# Substitutions in an antibody Fv modelled against an Enterobacter cloacae tetratricopeptide repeat protein

Target sequence: MRLLFFLFIISATSCVSQPTNIDLATETNADDLYTIANMYSSGFGAPKDIGTAFKLYEKAARLGNVDAQLAVGDFYYDGTEVQRSYSKARYWYEKSARGGNAISQSNLGYMYLNGEGVSVDNKPARFWFELAVKQGDPAAECFFGV

Starting Fv sequences: VH: EVQLVESGGGLVQPGGSLRLSCAASGFFLFNSSIHWVRQAPGKGLEWVGWINARYGITDYADSVKGRFTISADTSKNTAYLQMNSLRAEDTAVYYCARYRFSLGYWGQGTLVTVSS VL: DIQMTQSPSSLSASVGDRVTITCRASQDIDKELAWYQQKPGKAPKLLIYSASKLLSGVPSRFSGSGSGTDFTLTISSLQPEDFATYYCQQDLNSRLTFGQGTKVEIK

Here is the predicted structure of the unmutated complex.
């Protein structure tokens, strides 16, 4: 981490981001995969490549990285690199929400309130919004508060 | 409440440039996808492009690719449409919209007129 | 890109009429279809998403149906405030496309 910042901040010469030579097919650390996916998504530390980023997010999500599960949910919700699917978005948001991600908890509450990928059901909607509010998510407080 | 306010429209000569702003309130831009849609006078709706700032994703309609750039400043909760090499056919009302249940939230639009 | 074709391009109707507008996609878009209403000088307003799901606050006289390539918007009993232009829009993925619009006018 610190070495990457140092290389990027070296102002004396212009440096081109270089892809890592990590064997992505065999990498099993979910947090490392998530970090590498972010590099491909942003183009910082690797050439920008949203398709590669999605594959890495998906692998990290399957290995239990909670932020990657949010990312895969968002890709299905927006139809990025995949056909849009509210039901698959909900599936990944639920995994992420159960892992404590407040944004996913708010997204899942919203999906139950409005029937995206599930039948409308205000009970689970309230449940998930209340968890997000407990973590201080302003979107959940604004939406659910009154 | 969710609000989107476009600004920066006006009269510009062909070949010129203009930057439109989409100021968002009632939600965080970093957690949302923003689309730009335009409508030429008396014509239908045309998708221009979109951004998701969290993941660094942008994409553009073929008619504007290479000339238009969508960006966001999440600290100002504002998205931008930079329009370069403007043509007469770019004359339109430009809307920004938040993707939620498809394009559920729209601004009121800003008019761009490209004319000599 | 996915082409969206609306029919008819315009129609004239009286208050109380049943109005039907169709939209055809150039490829299978499953149920990823939205309907919008636009009045002159105003931004479009989302009515229906996922082909048939009515947005909160939209009157129940509006309904949507269809899947695959063929979709229908129905207004069961036209009201004075329903005279507007209607657009379909596919959102199978992030690259959205709209139909050319259908103008509903007073007879």
């Amino acid at each position: 981490m610190r070495l990457l910042f140092f290389l990027f901040i070296i102002s004396a010469t212009s440096c081109v981001s270089q892809p890592t030579n990590i064997d992505l097919a065999t990498e099993t650390n979910a947090d490392d995969l998530y970090t590498i996916a972010n590099m491909y998504s942003s183009g910082f530390g690797a050439p920008k490549d949203i398709g590669t980023a999605f594959k890495l997010y998906e692998k990290a999500a399957r290995l239990g990285n909670v932020d990657a599960q949010l990312a895969v949910g968002d890709f299905y919700y927006d139809g990025t690199e995949v056909q849009r699917s509210y039901s698959k978005a909900r599936y990944w948001y639920e995994k992420s929400a159960r892992g404590g991600n407040a944004i996913s908890q708010s997204n899942l509450g919203y999906m139950y309130l409005n029937g995206e990928g599930v039948s409308v059901d205000n009970k689970p909607a309230r449940f998930w919004f209340e968890l997000a509010v407990k973590q201080g998510d302003p979107a959940a407080e604004c939406f659910f508060g009154v | 409440e969710v609000q989107l306010v476009e600004s920066g429209g006006g009269l510009v000569q062909p070949g010129g440039s203009l930057r439109l702003s989409c100021a968002a309130s009632g939600f965080f831009l970093f957690n949302s996808s923003i689309h730009w849609v335009r409508q030429a006078p008396g014509k239908g709706l045309e998708w221009v492009g979109w951004i998701n700032a969290r993941y660094g994703i942008t994409d553009y309609a073929d008619s504007v690719k290479g000339r238009f750039t969508i960006s966001a400043d999440t600290s100002k909760n504002t998205a931008y449409l930079q329009m370069n090499s403007l043509r007469a056919e770019d004359t339109a009302v430009y809307y920004c919209a938040r993707y939620r249940f498809s394009l559920g939230y729209w601004g009121q639009g800003t008019l761009v007129t490209v004319s000599s | 890109d996915i082409q969206m074709t609306q029919s008819p391009s315009s129609l004239s109707a009286s208050v109380g009429d049943r109005v039907t507008i169709t939209c055809r996609a150039s490829q299978d878009i499953d149920k990823e279809l939205a309907w919008y209403q636009q009045k002159p000088g105003k931004a479009p307003k989302l009515l229906i998403y996922s082909a048939s799901k009515l947005l909160s606050g939209v009157p129940s006289r509006f309904s949507g149906s269809g899947s695959g390539t063929d979709f229908t918007l129905t207004i069961s009993s036209l009201q004075p405030e329903d005279f507007a232009t209607y657009y379909c829009q596919q959102d199978l993925n992030s690259r959205l496309t709209f139909g050319q619009g259908t103008k509903v006018e007073i007879k």

The site on this tetratricopeptide repeat protein combines helical residues, including D74, F75, Y77, D78, Y86 and Y110, with loop residues such as G79, Q83, R84 and G115. In the starting design, heavy-chain CDR-H2 lies against target D74, F75 and D78, CDR-H3 reaches Y77 and Y110, and light-chain CDR-L3 follows the loop containing R84. Numbering is sequential along each chain.

All structures and binding effects described here are computed, and none has been measured. Each mutant is built from, and compared with, the best design so far, called the working design.

## Heavy-chain N52F and Y55W

Together, N52F and Y55W in CDR-H2 are predicted to impair binding severely. In the starting design, heavy-chain N52 hydrogen-bonds to target D78, while heavy-chain Y55 rests against target A71, D74 and F75 and hydrogen-bonds to D74. The mutant cannot be placed reliably on the target. Phenylalanine has no polar group to offer D78, and tryptophan replaces the tyrosine with a bulkier ring lacking a hydroxyl. Either could be responsible, and neither is kept.

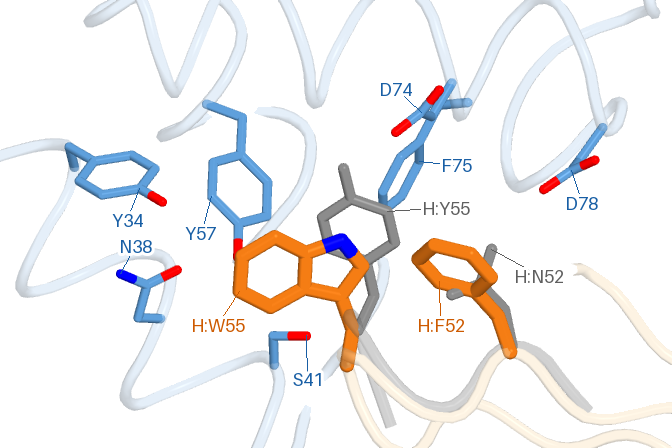
Heavy-chain N52F and Y55W are overlaid on the earlier pose near target D74, F75 and D78, with old side chains gray, new ones orange and target residues blue. In every panel, a dashed line is a polar contact in that particular model; only those that persist from model to model count as bonds in the text.

## Light-chain E32Y

The CDR-L1 substitution E32Y is predicted to improve binding. The glutamate only grazes target R84 and Y86, whereas the tyrosine packs against both. An aromatic ring suits the flat faces of arginine and tyrosine, and this contact apparently outweighs the loss of a salt bridge between light-chain D91 and target R84. E32Y enters the working design.

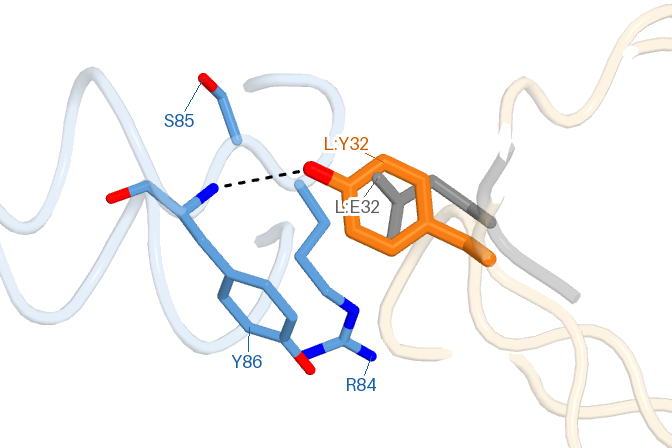
Light-chain E32Y is shown with target R84, S85 and Y86.

## Light-chain D30K

Reversing a CDR-L1 charge with D30K is predicted to impair binding greatly. Light-chain D30 has no persistent contact with the target, yet the lysine mutant has no dependable pose. The contacts do not explain this result, although altered electrostatics or loop shape might. D30 stays.

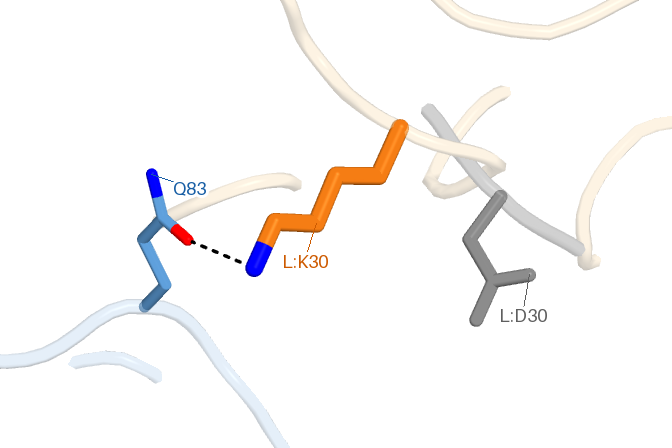
Light-chain D30K is shown near target Q83.

## Light-chain K53S

In CDR-L2, K53S is predicted to impair binding. The lysine hydrogen-bonds to the backbone of target G115, while the serine makes no lasting contact. Serine can also donate a hydrogen bond but is probably too short to reach this loop. The working design keeps K53.

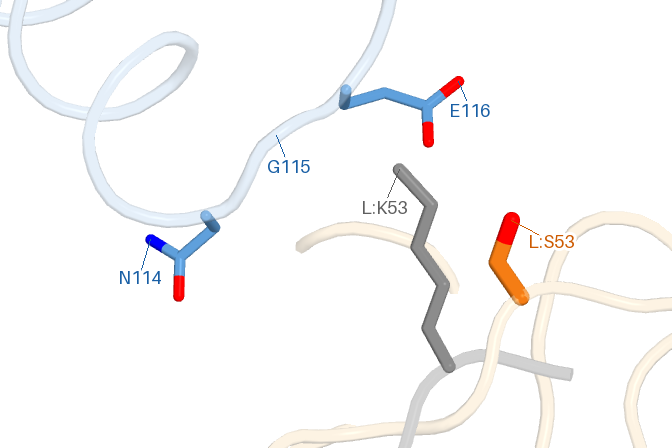
Light-chain K53S is shown beside target N114, G115 and E116.

## Light-chain Y32V and L92Q

Combining Y32V in CDR-L1 with L92Q in CDR-L3 is predicted to impair binding sharply. Light-chain Y32 covers target R84 and Y86, and light-chain L92 packs against target Q83 while pairing its backbone with that of R84. No trustworthy pose emerges for the mutant. Valine offers less surface than tyrosine and glutamine is more polar than leucine, so both could loosen packing around the same loop. The pair is discarded.

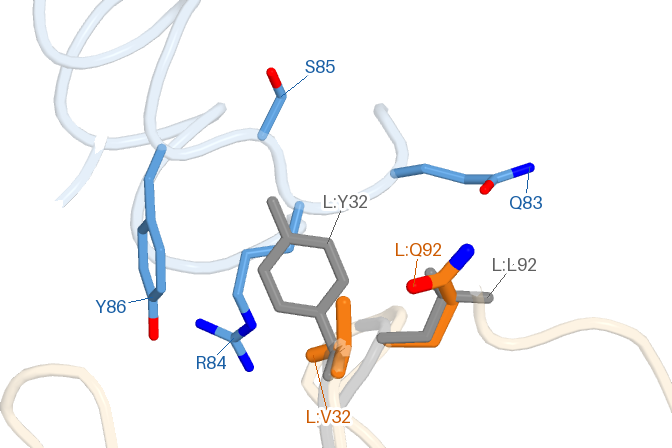
Light-chain Y32V and L92Q are overlaid on the earlier pose beside target Q83, R84 and Y86.

## Light-chain D91I

The mutant carrying D91I in CDR-L3 is predicted to impair binding. Isoleucine preserves the backbone hydrogen bond to target R84 but loses the aspartate's packing against it. Light-chain framework residue Y49 also loses its hydrogen bond to the backbone of target N114. A branched hydrocarbon may be a poorer neighbour for arginine than a carboxylate, even without a salt bridge. D91 is retained.

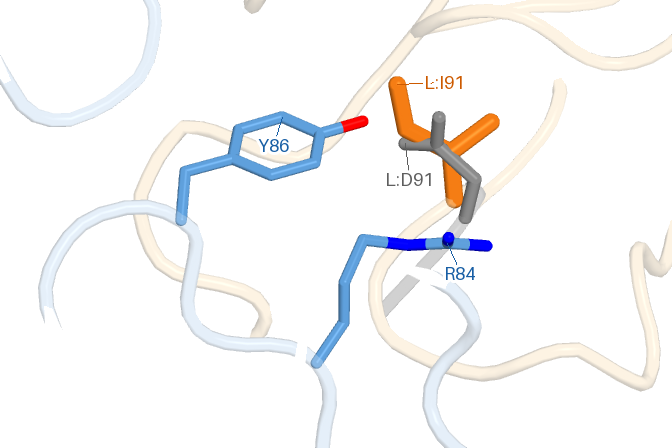
Light-chain D91I is shown with target R84 and Y86.

## Light-chain L92Q

On its own, L92Q is predicted to impair binding severely. The leucine's contacts with target Q83 and R84 again give way to an uncertain pose. This substitution is therefore enough to account for the Y32V/L92Q result, leaving the effect of Y32V unknown. Leucine's nonpolar packing may steady the backbone pairing with R84, and it stays in the working design.

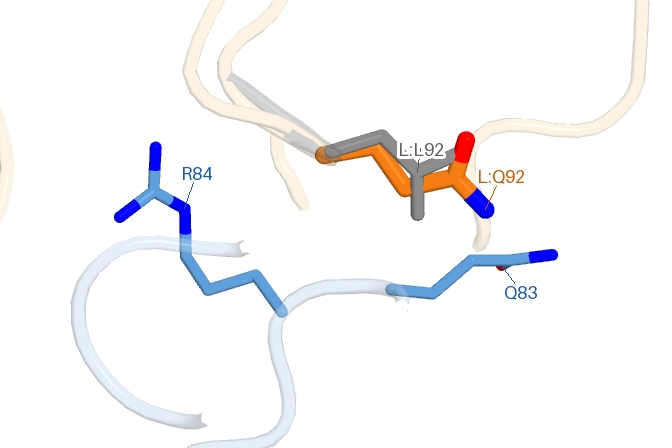
Light-chain L92Q is overlaid on the earlier pose next to target Q83 and R84.

## Light-chain Y32S and K53T

Y32S and K53T together are predicted to impair binding markedly. They remove the ring that covers target R84 and Y86 and the long side chain that reaches target G115, and the mutant's position becomes unreliable. The effect exceeds that of K53S, which suggests a contribution from Y32S, but threonine is not tested alone. Neither substitution is carried forward.

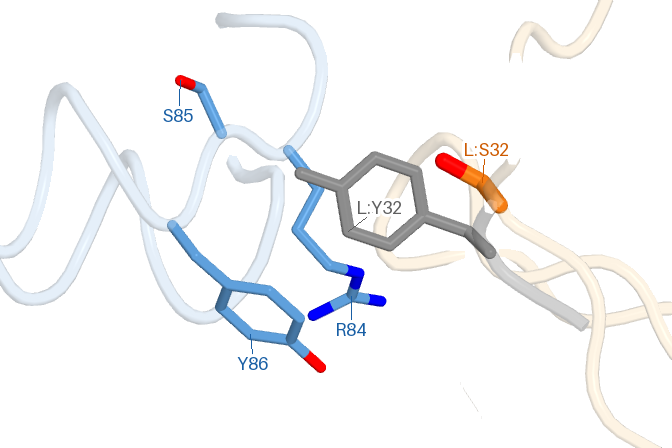
Light-chain Y32S is shown with target R84, S85 and Y86.

## Heavy-chain I57L and Y99N

Pairing I57L in CDR-H2 with Y99N in CDR-H3 is predicted to impair binding. Leucine keeps the isoleucine's contacts with target I50 and F75 but not T80. Heavy-chain Y99 packs against target Y77 and R84 and hydrogen-bonds to R84 and Y86, whereas asparagine merely brushes Y77, D78 and R84. Nearby, heavy-chain F101 loses its contacts with target Y77 and E116. The larger contact change is at position 99, though the two effects cannot be separated. Both original residues stay.

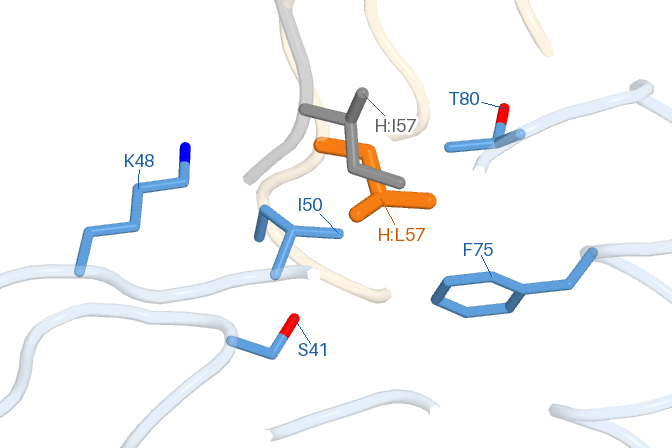
Heavy-chain I57L is shown among target I50, F75 and T80.

## Heavy-chain F101A

Shortening a CDR-H3 side chain with F101A is predicted to improve binding. The phenylalanine packs against target N114 and E116, and its backbone hydrogen-bonds to Y77. Alanine keeps that bond, still touches E116 and adds a backbone hydrogen bond to it. The adjacent heavy-chain R100 gains a salt bridge with target E116, along with packing and a hydrogen bond to Y77. Removing the ring seems to let the loop settle into better polar contacts. F101A joins the working design.

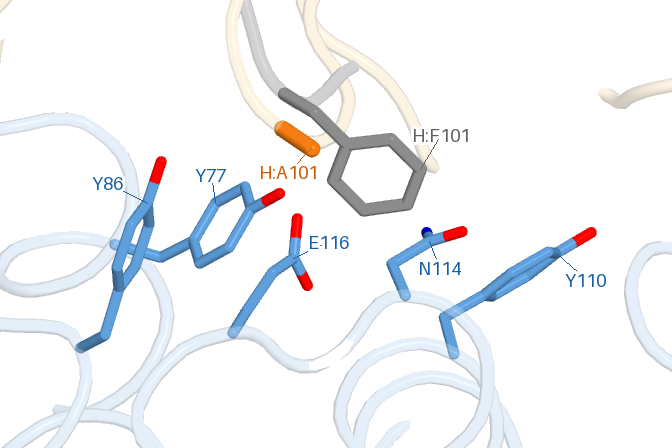
Heavy-chain F101A is shown with target Y77, Y110, N114 and E116.

## Heavy-chain Y99F

Y99F is predicted to leave binding essentially unchanged. Phenylalanine still packs against target Y77 and R84 but cannot reproduce the hydroxyl's hydrogen bonds to R84 and Y86. Heavy-chain S33 also loses its bond to target D78, and heavy-chain R100 its packing on Y77. Taken with the mutant containing Y99N, this suggests that the ring matters more than the hydroxyl. The working design keeps Y99.

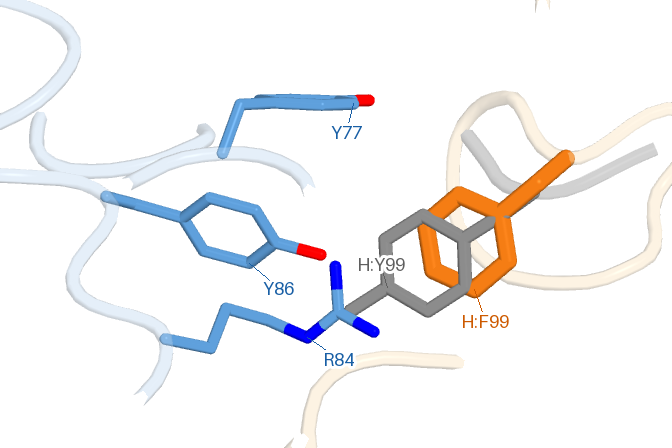
Heavy-chain Y99F is shown with target Y77, R84 and Y86.

## Heavy-chain S102Y

Enlarging a CDR-H3 residue with S102Y is predicted to impair binding. The serine lies at the edge of target Y86, and the tyrosine only skims N114. Heavy-chain A101 gains a backbone hydrogen bond to target Y86, but heavy-chain S33 loses its bond to D78 and heavy-chain Y55 loses packing against Y57 and F75. The added bulk may shift the Fv without finding a useful surface of its own. S102 stays.

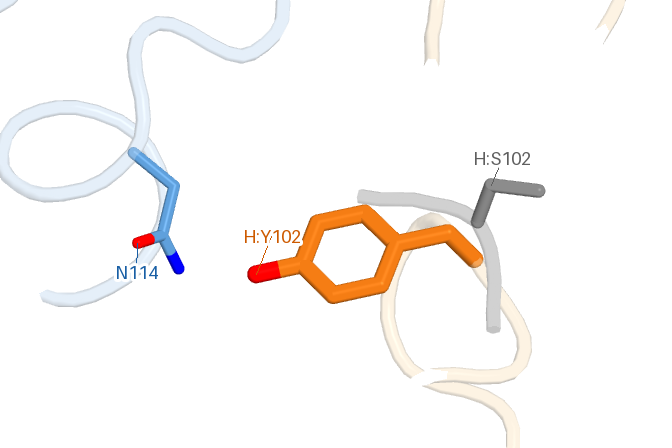
Heavy-chain S102Y is shown near target N114.

## Heavy-chain N52R and light-chain S94A

Heavy-chain N52R with light-chain S94A is predicted to improve binding. Where the asparagine hydrogen-bonds to target D78, the arginine forms salt bridges with both D74 and D78 and packs against D74. In CDR-L3, alanine keeps the serine's backbone hydrogen bond to target D78 and adds one to G79. Light-chain N93 gains packing on target G79, contact with target T80 passes from heavy-chain I57 to W50, and heavy-chain S33 loses its bond to D78. Charge complementarity is a plausible explanation, but neither substitution is tested alone. Both enter the working design.

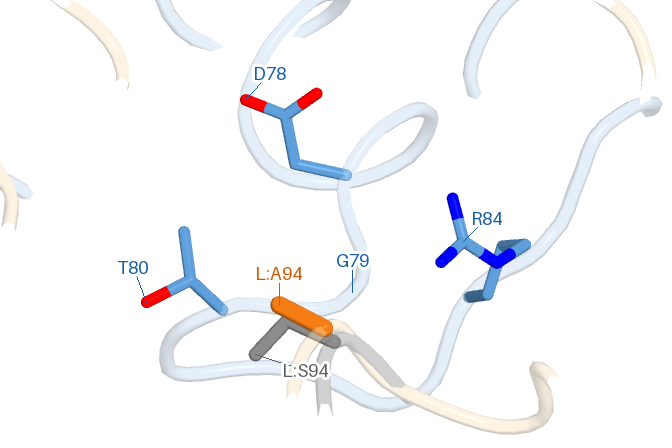
Light-chain S94A is shown with target D78, G79, T80 and R84.

## Light-chain N93T

With N93T in CDR-L3, binding is predicted to stay about the same. Threonine packs against target Q83 instead of G79 and keeps the backbone hydrogen bond to R84, while light-chain D91 regains its salt bridge with R84. The shared backbone contact may explain why either side chain serves. N93 is retained.

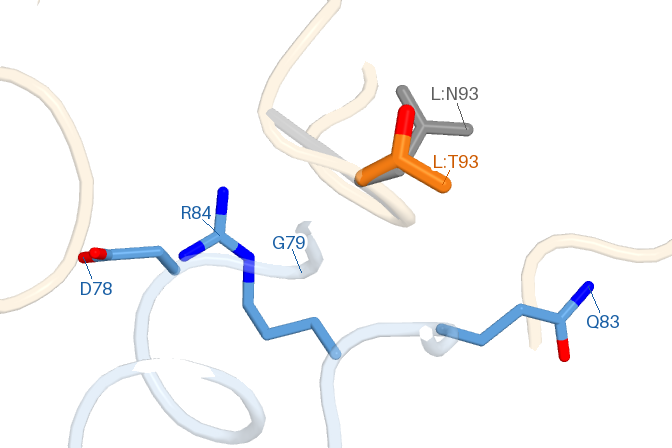
Light-chain N93T is shown with target G79, Q83 and R84.

## Final design

The best design carries heavy-chain N52R and F101A and light-chain E32Y and S94A. Its interface is modelled with confidence, and it is predicted to bind far better than the starting Fv.

Final Fv sequences: VH: EVQLVESGGGLVQPGGSLRLSCAASGFFLFNSSIHWVRQAPGKGLEWVGWIRARYGITDYADSVKGRFTISADTSKNTAYLQMNSLRAEDTAVYYCARYRASLGYWGQGTLVTVSS VL: DIQMTQSPSSLSASVGDRVTITCRASQDIDKYLAWYQQKPGKAPKLLIYSASKLLSGVPSRFSGSGSGTDFTLTISSLQPEDFATYYCQQDLNARLTFGQGTKVEIK

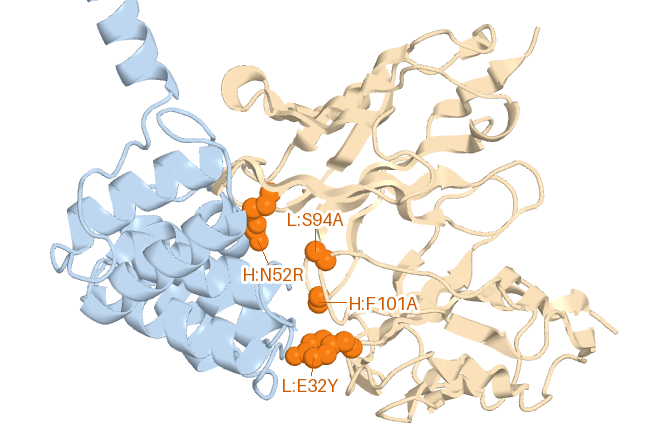
The final complex is shown with the target pale blue, the Fv pale orange and the side chains that differ from the start as orange spheres.

## What the predictions favor at this site

Around target Q83, R84 and Y86, the predictions favor tyrosine at light-chain 32, aspartate at light-chain 91, leucine at light-chain 92 and an aromatic ring at heavy-chain 99. Light-chain 93 accepts asparagine or threonine. The acidic target pair D74 and D78 appears to suit arginine at heavy-chain 52, adopted together with alanine at light-chain 94, while heavy-chain Y55 and I57 cover the neighbouring surface around target F75. Near target G115 and E116, the models prefer the long lysine at light-chain 53 and a small residue at heavy-chain 101, which seems to let heavy-chain R100 reach E116.

The predictions argue against bulky rings at heavy-chain 101 and 102, isoleucine at light-chain 91 and short replacements for light-chain K53. The largest predicted losses accompany light-chain L92Q, light-chain D30K, and the pairs heavy-chain N52F/Y55W and light-chain Y32S/K53T. D30K also shows that a position without steady target contact is not necessarily free to change.